# Mutations in a nanobody against a pyridoxamine 5'-phosphate oxidase family protein

The surface this nanobody covers has a mixed character: a loop where aspartates sit beside an arginine, strands carrying hydrophobic side chains, and another loop with aromatic residues and a proline. It belongs to a pyridoxamine 5'-phosphate oxidase family protein from Actinomycetota.

Target sequence: MLDPQIRDLAQAKNFAALTVIPASGHPMTHVMWVDADDEHILINTDIDRAKAKAMDADPRVTVAIWDAENPYRYAEVRGRVVSSVAGQEAADHINKLAGKYVGGPYTFGPTDSRVLYRIEPIRQRMM

Starting nanobody: QVQLVETGGGLVQPGGSLRLSCTASGFTDSDARENWVRQAPGKGLEWLSGISVDTGSAYYADSVKGRFTISRDNAKNTLYLQMNSLQPDDTAVYFCARNSASSLNGIIVYWGQGTQVTVSS

In silico complex, binder last:
């Protein structure tokens, strides 16, 4: 299951680097908003983005999360996408993330094209 | 060095139409969306529509579907919003906006100065 210290790091207002494997085979890394529940790292992105297409095709991901107050404190999660959900659940989640990171509802695009990815930790380290 | 410039705002009667333009310059990324966002007096920002720069896929808020049409002329680097059937509650400052290529959950980093649209009889 997800380490509680890593869950707490993901639930706080910290950024994550998400690495995915696109069809080219060359890893692609983007800085993302991040969340977690007790079992999974949660990533929300738009269905038509390259990272979403990559995760749909290859579930192997790595998520690095650093403490915004102390960037030398960080976690690495080697994980696997185990589910993706769209619709109201994904829309509600991007609005929750917007509340955490920008203090209000998501106003940067449509919420009806969002996808919520659940990532199971395979290996996880706190540094 | 990068710039977004809106034009085409003005005063229009209810039921009328208006076309907004936004010229983009200095951007080199194609994994981006260009957007129209408005702010009515005393209210927060409302995302209206977006278009993917590389694919041309268009997206709309429910509040404007069927009335507003987004398009982009890639040769002119110009974004358009055709607004039909305008009503008084469409009165707002309209912003052209572009997210960063890195896509921090689609956070909009670049904003134009805005253009006023007033719908009044």
């Amino acid at each position: 299951m997800l380490d509680p210290q890593i869950r707490d790091l993901a639930q706080a207002k910290n950024f994550a680097a998400l690495t995915v494997i696109p069809a080219s085979g060359h890893p692609m890394t983007h800085v993302m908003w991040v969340d977690a529940d007790d079992e999974h790292i949660l990533i929300n992105t738009d269905i038509d983005r390259a990272k979403a297409k990559a995760m749909d095709a290859d579930p192997r991901v790595t998520v690095a999360i650093w403490d915004a107050e102390n960037p030398y404190r960080y976690a690495e999660v080697r994980g696997r996408v185990v589910s993706s959900v769209a619709g109201q659940e994904a829309a509600d989640h991007i609005n929750k993330l917007a509340g955490k990171y920008v203090g209000g509802p998501y106003t940067f695009g449509p919420t009806d094209s969002r996808v919520l990815y659940r990532i199971e930790p395979i290996r996880q380290r706190m540094m | 060095q990068v710039q977004l410039v809106e034009t085409g705002g003005g005063l229009v009667q209810p039921g009328g139409s208006l076309r907004l333009s936004c010229t983009a310059s200095g951007f080199t990324d194609s994994d981006a969306r260009e957007n129209w966002v408005r702010q009515a007096p005393g209210k927060g920002l409302e995302w209206l529509s977006g278009i993917s720069v590389d694919t041309g896929s268009a997206y709309y808020a429910d509040s404007v579907k069927g009335r507003f049409t987004i398009s982009r002329d890639n040769a002119k680097n110009t974004l358009y919003l055709q607004m039909n059937s305008l009503q008084p509650d469409d009165t707002a400052v309209y912003f052209c906006a572009r997210n960063s290529a890195s896509s921090l959950n689609g956070i909009i980093v670049y904003w134009g100065q805005g253009t006023q649209v007033t719908v009044s009889s």

Every structure here is predicted, and every binding outcome is computed from those models rather than measured. Each variant is built on and compared with the best design so far, called the reference. Numbering runs sequentially along each chain, without an antibody scheme, and all mutations are in the binder.

## Asparagine in place of Ser102, arginine in place of Ser103

With asparagine at 102 and arginine at 103, both in CDR3, predicted affinity is lower. Binder Ser103 hydrogen bonds to target Arg49, whereas the arginine only grazes target Val31. Asn102 gains a backbone hydrogen bond to target Lys51, but binder Leu104 trades its packing on target Met32 for a backbone bond with target Val31. Neither mutation can be blamed alone.

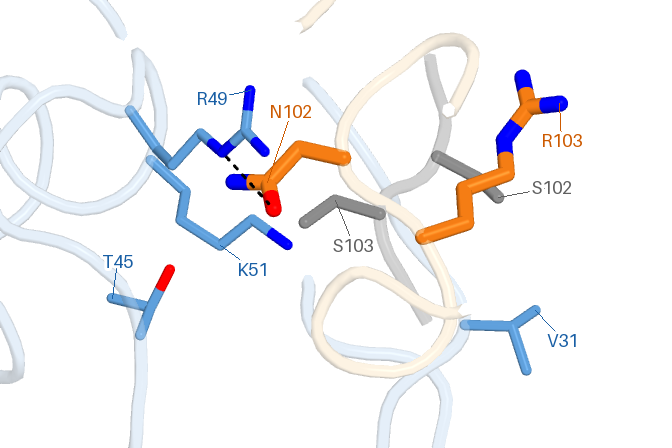
Asn102 and Arg103 (orange) near target Val31, Arg49 and Lys51 (blue), with the old serines (gray) laid onto the new pose. Throughout, dashed lines are the polar contacts of just the one model drawn; only those that persist from model to model count as bonds in the text.

## Tyrosine in place of Asn99, alanine in place of Gly106

Tyrosine at 99 with alanine at 106 is predicted to impair binding severely. Both original CDR3 residues lightly touch target Arg49, and Gly106 also brushes target Tyr106 and Phe108. The variant cannot be placed reliably on the target, so crowding by the larger side chains is only a guess.

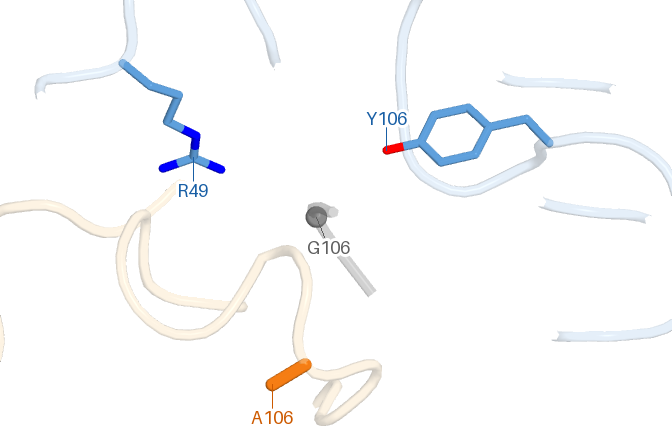
Alanine in place of Gly106, laid onto the earlier design's pose beside target Arg49 and Tyr106.

## Proline in place of Leu104, leucine in place of Ile108

Proline at 104 and leucine at 108 give higher predicted affinity, and this variant becomes the reference. In CDR3, Leu104 lies against target Phe15, Val31 and Met32, while the proline here keeps only Val31. Binder Ile108 has no consistent contact, but the leucine reaches target Phe108. Binder Ala101 also gains a backbone hydrogen bond to target Lys51, and binder Asn105 meets target Ile94. Proline may stiffen the loop while leucine adds hydrophobic contact, though their contributions cannot be separated.

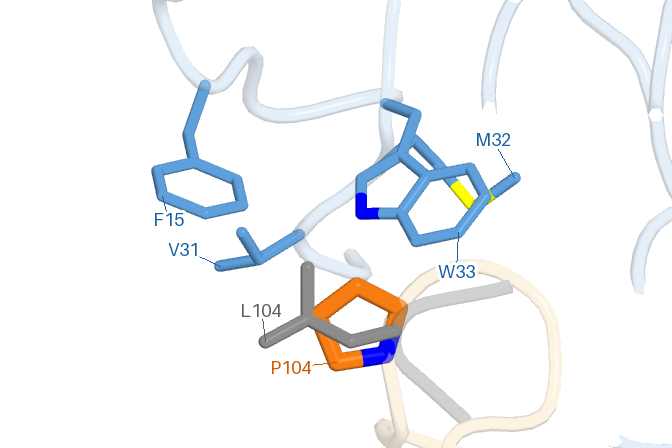
Proline in place of Leu104, with target Phe15, Val31, Met32 and Trp33.

## Aspartate in place of Asn99

Aspartate at 99 is predicted to improve binding greatly and is carried forward. A glancing contact with target Arg49 becomes a salt bridge, and since the two side chains are similar in size, charge is the likely cause. Target Arg49 gives up a salt bridge with binder Asp31 and hydrogen bonds with the backbone of binder Ser100 and Ala101. Meanwhile CDR2 gathers around target Asp48, with binder Ser52 packing against it and Thr55 and Ser57 forming hydrogen bonds.

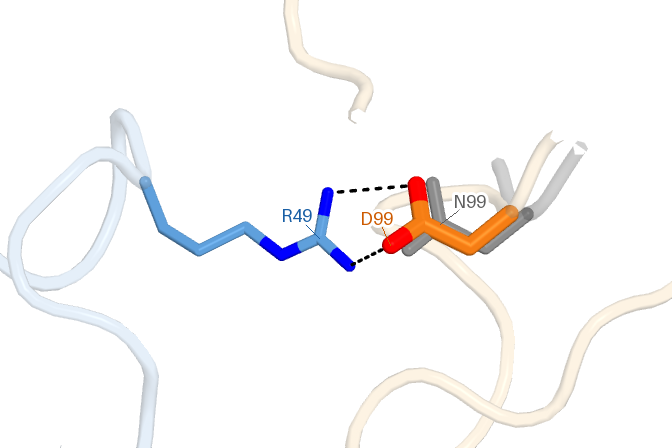
Aspartate in place of Asn99, with target Arg49.

## Glutamate in place of Ala101, methionine in place of Ile107

Predicted affinity is much lower with glutamate at 101 and methionine at 107. Like the isoleucine, Met107 rests on target Trp33 and Phe108. Glu101 forms a salt bridge with target Arg49 and a hydrogen bond to the backbone of target Ala50, while Asp31 in CDR1 loses its hold on both. That points toward the glutamate, although this pair alone cannot establish it.

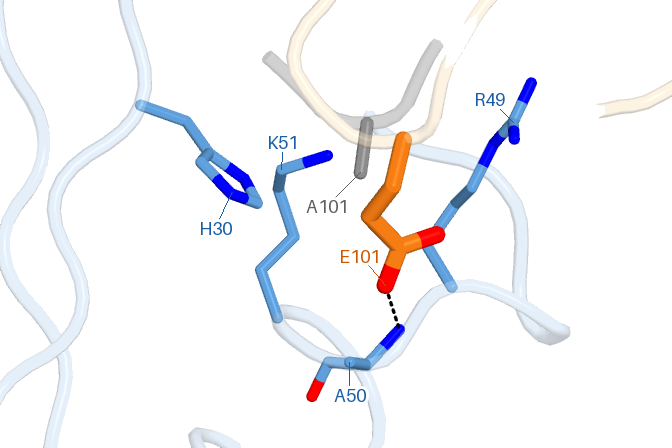
Glutamate in place of Ala101, with target His30, Arg49, Ala50 and Lys51.

## Isoleucine in place of Ser103, leucine in place of Asn105

Putting isoleucine at 103 and leucine at 105 lowers predicted affinity. Position 103 skims target Val31 either way. Binder Asn105, however, hydrogen bonds to the backbone of target Trp33 and Asn44, which a leucine side chain cannot do, and Leu105 makes only faint contact with target Tyr106 and Arg114. Binder Thr55 and Ser57 also lose their bonds to target Asp48. The missing amide is a plausible cause, but it is not isolated here.

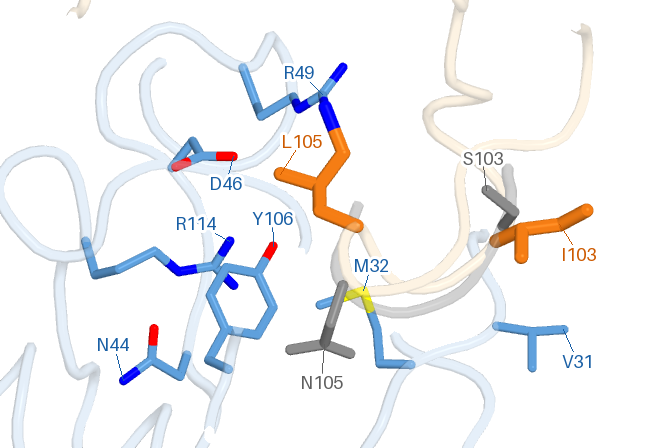
Ile103 and Leu105, with target residues including Val31, Asn44, Tyr106 and Arg114.

## Aspartate in place of Ser52

Aspartate at 52, in CDR2, is predicted to impair binding sharply. The serine sits against target Asp48, so the mutation brings two negative charges together. Repulsion probably explains the loss of binder Thr55's hydrogen bond to that aspartate, and perhaps the lost CDR1 contacts with target Arg49 and Pro110.

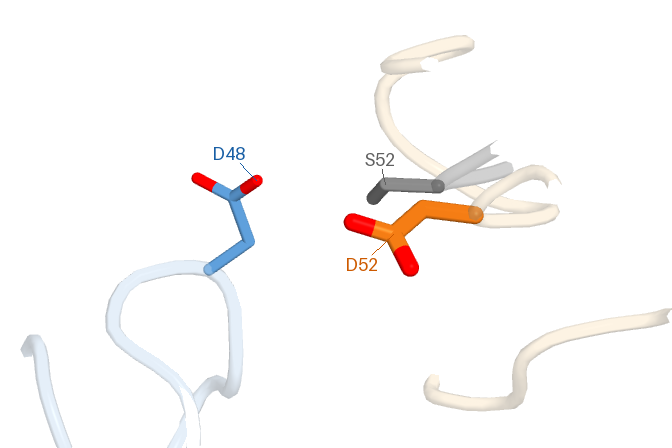
Aspartate in place of Ser52, with target Asp48.

## Glutamate in place of Ala101

On its own, glutamate at 101 makes predicted affinity much lower, so it needs no help from Met107 to do harm. The alanine bonds to target His30 and Lys51 through its backbone. Glutamate keeps the latter bond and adds salt bridges with target Arg49 and Lys51, but binder Asp31 again loses target Arg49 and Ala50. The new side chain seems to compete with CDR1 for the same partners.

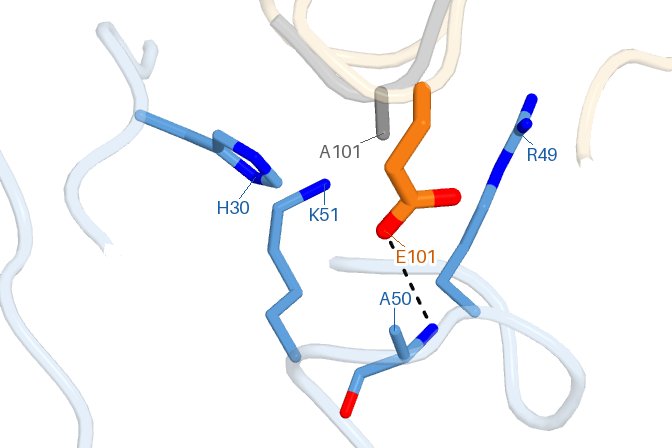
The single mutation to Glu101, with target His30, Arg49, Ala50 and Lys51.

## Aspartate in place of Ser100

Predicted affinity is higher with aspartate at 100, and the mutation joins the reference. Either residue only brushes target Arg49, so direct contacts do not explain the gain. Nearby, binder Ala101 settles against that arginine and binder Ser102 pairs its backbone with target Val31. Binder Tyr59 gains contact with target Asp112, while binder Ile107 leaves target Trp33. A shift in CDR3 or longer-range attraction may be responsible.

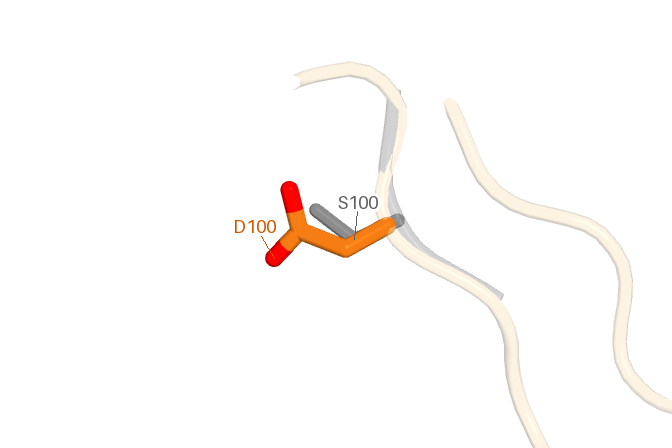
Aspartate in place of Ser100, with no target residue near enough to draw.

## Asparagine in place of Ser52

Asparagine at 52 leaves predicted affinity about the same, so serine stays. Both pack against target Asp48, although binder Arg33 loses its salbridge there and gains a hydrogen bond to the backbone of target Phe108. Because asparagine is close to aspartate in size, the penalty for Asp52 probably comes from charge.

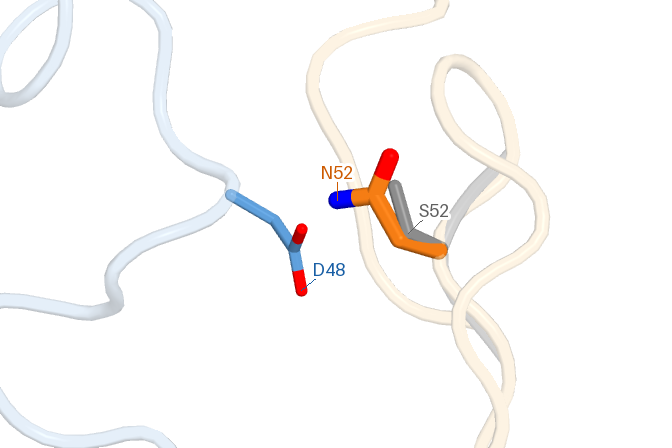
Asparagine in place of Ser52, with target Asp48.

## Tyrosine in place of Thr55

Tyrosine at 55 makes little difference to predicted binding and is not kept. This CDR2 position loses its hydrogen bond to target Asp48, but the tyrosine still lies against that residue and also reaches target Lys53. The extra packing may offset the lost bond.

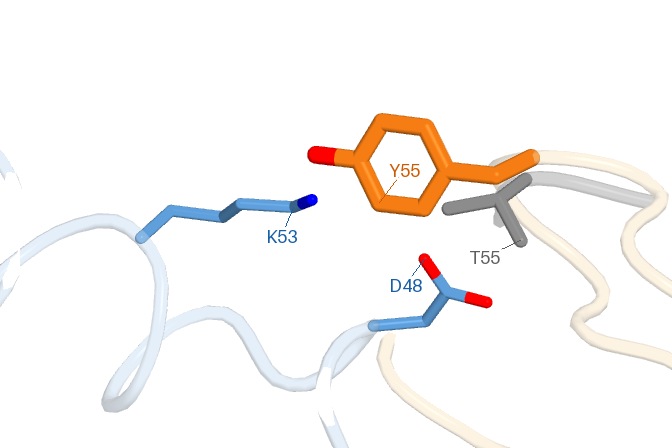
Tyrosine in place of Thr55, with target Asp48 and Lys53.

## Aspartate in place of Gly106

Aspartate at 106 is predicted to impair binding. Where glycine makes only light contact, the carboxylate forms salt bridges with target Arg49 and Arg114, but it also lands near target Asp46. Binder Thr55 and Ser57 lose their hydrogen bonds to target Asp48 as well. Repulsion and a disturbed CDR2 appear to outweigh the new charge pairs.

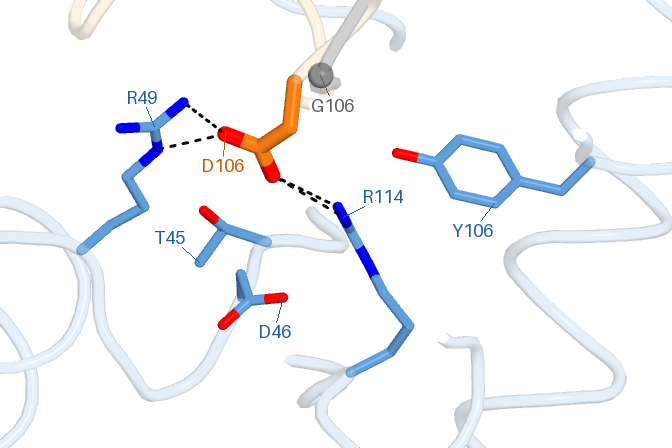
Aspartate in place of Gly106, with target residues including Asp46, Arg49 and Arg114.

## Proline in place of Ala101

With proline at 101, predicted affinity is essentially unchanged, and the reference keeps alanine. The backbone hydrogen bonds to target His30 and Lys51 survive, while packing moves from target Arg49 to His30. Unlike glutamate, this compact, neutral residue leaves the contacts of binder Asp31 intact, which may be why it is tolerated.

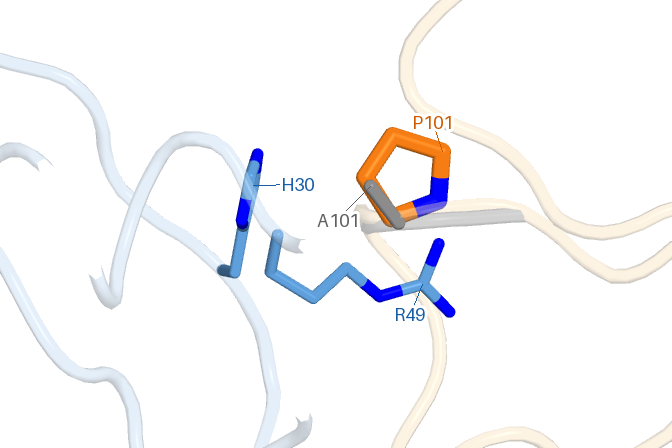
Proline in place of Ala101, with target His30 and Arg49.

## Serine in place of Asn105

Serine at 105 gives lower predicted affinity. It retains packing on target Trp33 and a backbone hydrogen bond to target Tyr106, but loses the bonds to the main chain of target Trp33 and Asn44, along with contact with target Ile94. Taken with the leucine variant, this suggests that the site needs both the reach and the polarity of asparagine.

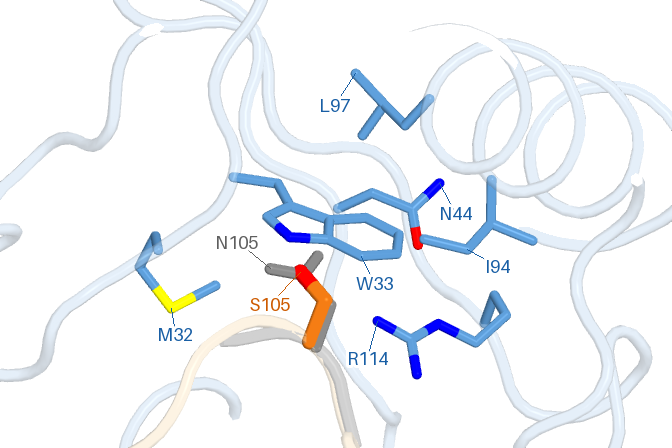
Serine in place of Asn105, with target residues including Trp33, Asn44 and Ile94.

## Phenylalanine in place of Ser102, isoleucine in place of Pro104

Together, phenylalanine at 102 and isoleucine at 104 are predicted to impair binding. In the current reference, Pro104 covers target Phe15, Val31, Met32 and Trp33, and isoleucine does the same. Phe102 leans on target His30 but lacks the serine's backbone pairing with target Val31. The ring's bulk, the loss of proline's rigidity, or both could be responsible.

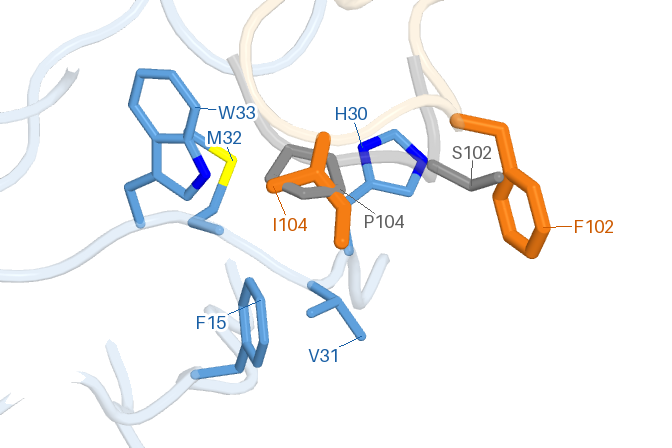
Phe102 and Ile104, with target Phe15, His30, Val31, Met32 and Trp33.

## Alanine in place of Ser102

Predicted affinity holds roughly steady with alanine at 102, so the reference stands. Alanine preserves the backbone pairing with target Val31 and adds contact with target His30. The serine hydroxyl therefore seems dispensable.

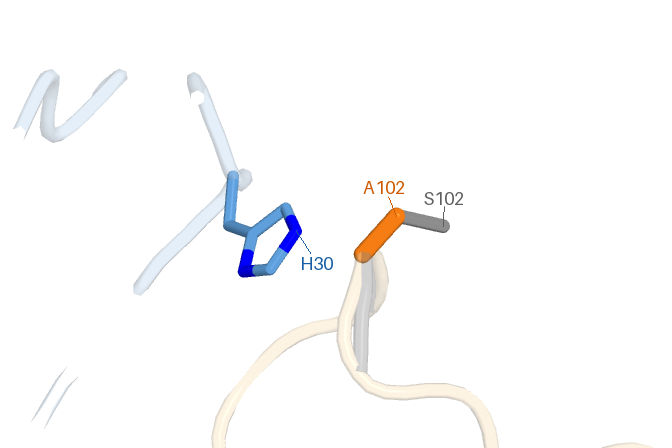
Alanine in place of Ser102, with target His30.

## What this target wants from a binder

The best design overall carries Asp99, Asp100, Pro104 and Leu108, and its predicted affinity is much higher than that of the start, with a confidently modelled interface.

Final nanobody: QVQLVETGGGLVQPGGSLRLSCTASGFTDSDARENWVRQAPGKGLEWLSGISVDTGSAYYADSVKGRFTISRDNAKNTLYLQMNSLQPDDTAVYFCARDDASSPNGILVYWGQGTQVTVSS

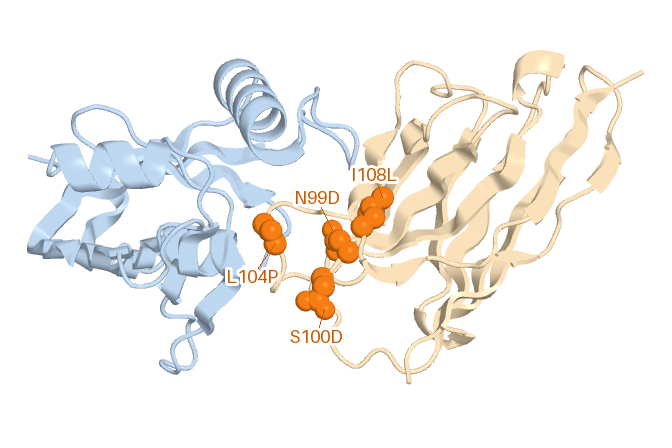
The whole final complex, with the target pale blue, the binder pale orange and side chains that differ from the start as orange spheres.

At the target's charged loop, the predictions favor precisely placed charges: binder Asp99 opposite target Arg49, another aspartate at binder position 100, and binder Arg33 bridging target Asp46 and Asp48. Around target Asp48 they favor neutral, polar CDR2 residues, supplied by Ser52, Thr55, Ser57 and Tyr59.

Along the target's strands, they favor compact residues at binder positions 101 and 102 that preserve backbone hydrogen bonds, and asparagine at 105 to reach the target's main chain. Binder Pro104, favored in combination with Leu108, covers the hydrophobic patch around target Val31, while framework Trp47 lies on target Phe108, Gly109 and Pro110.

The predictions disfavor aspartate at binder positions 52 or 106, glutamate at 101, and loss of the amide at 105. An added salt bridge can still accompany lower predicted affinity when the side chain sits beside a like charge or displaces an existing contact.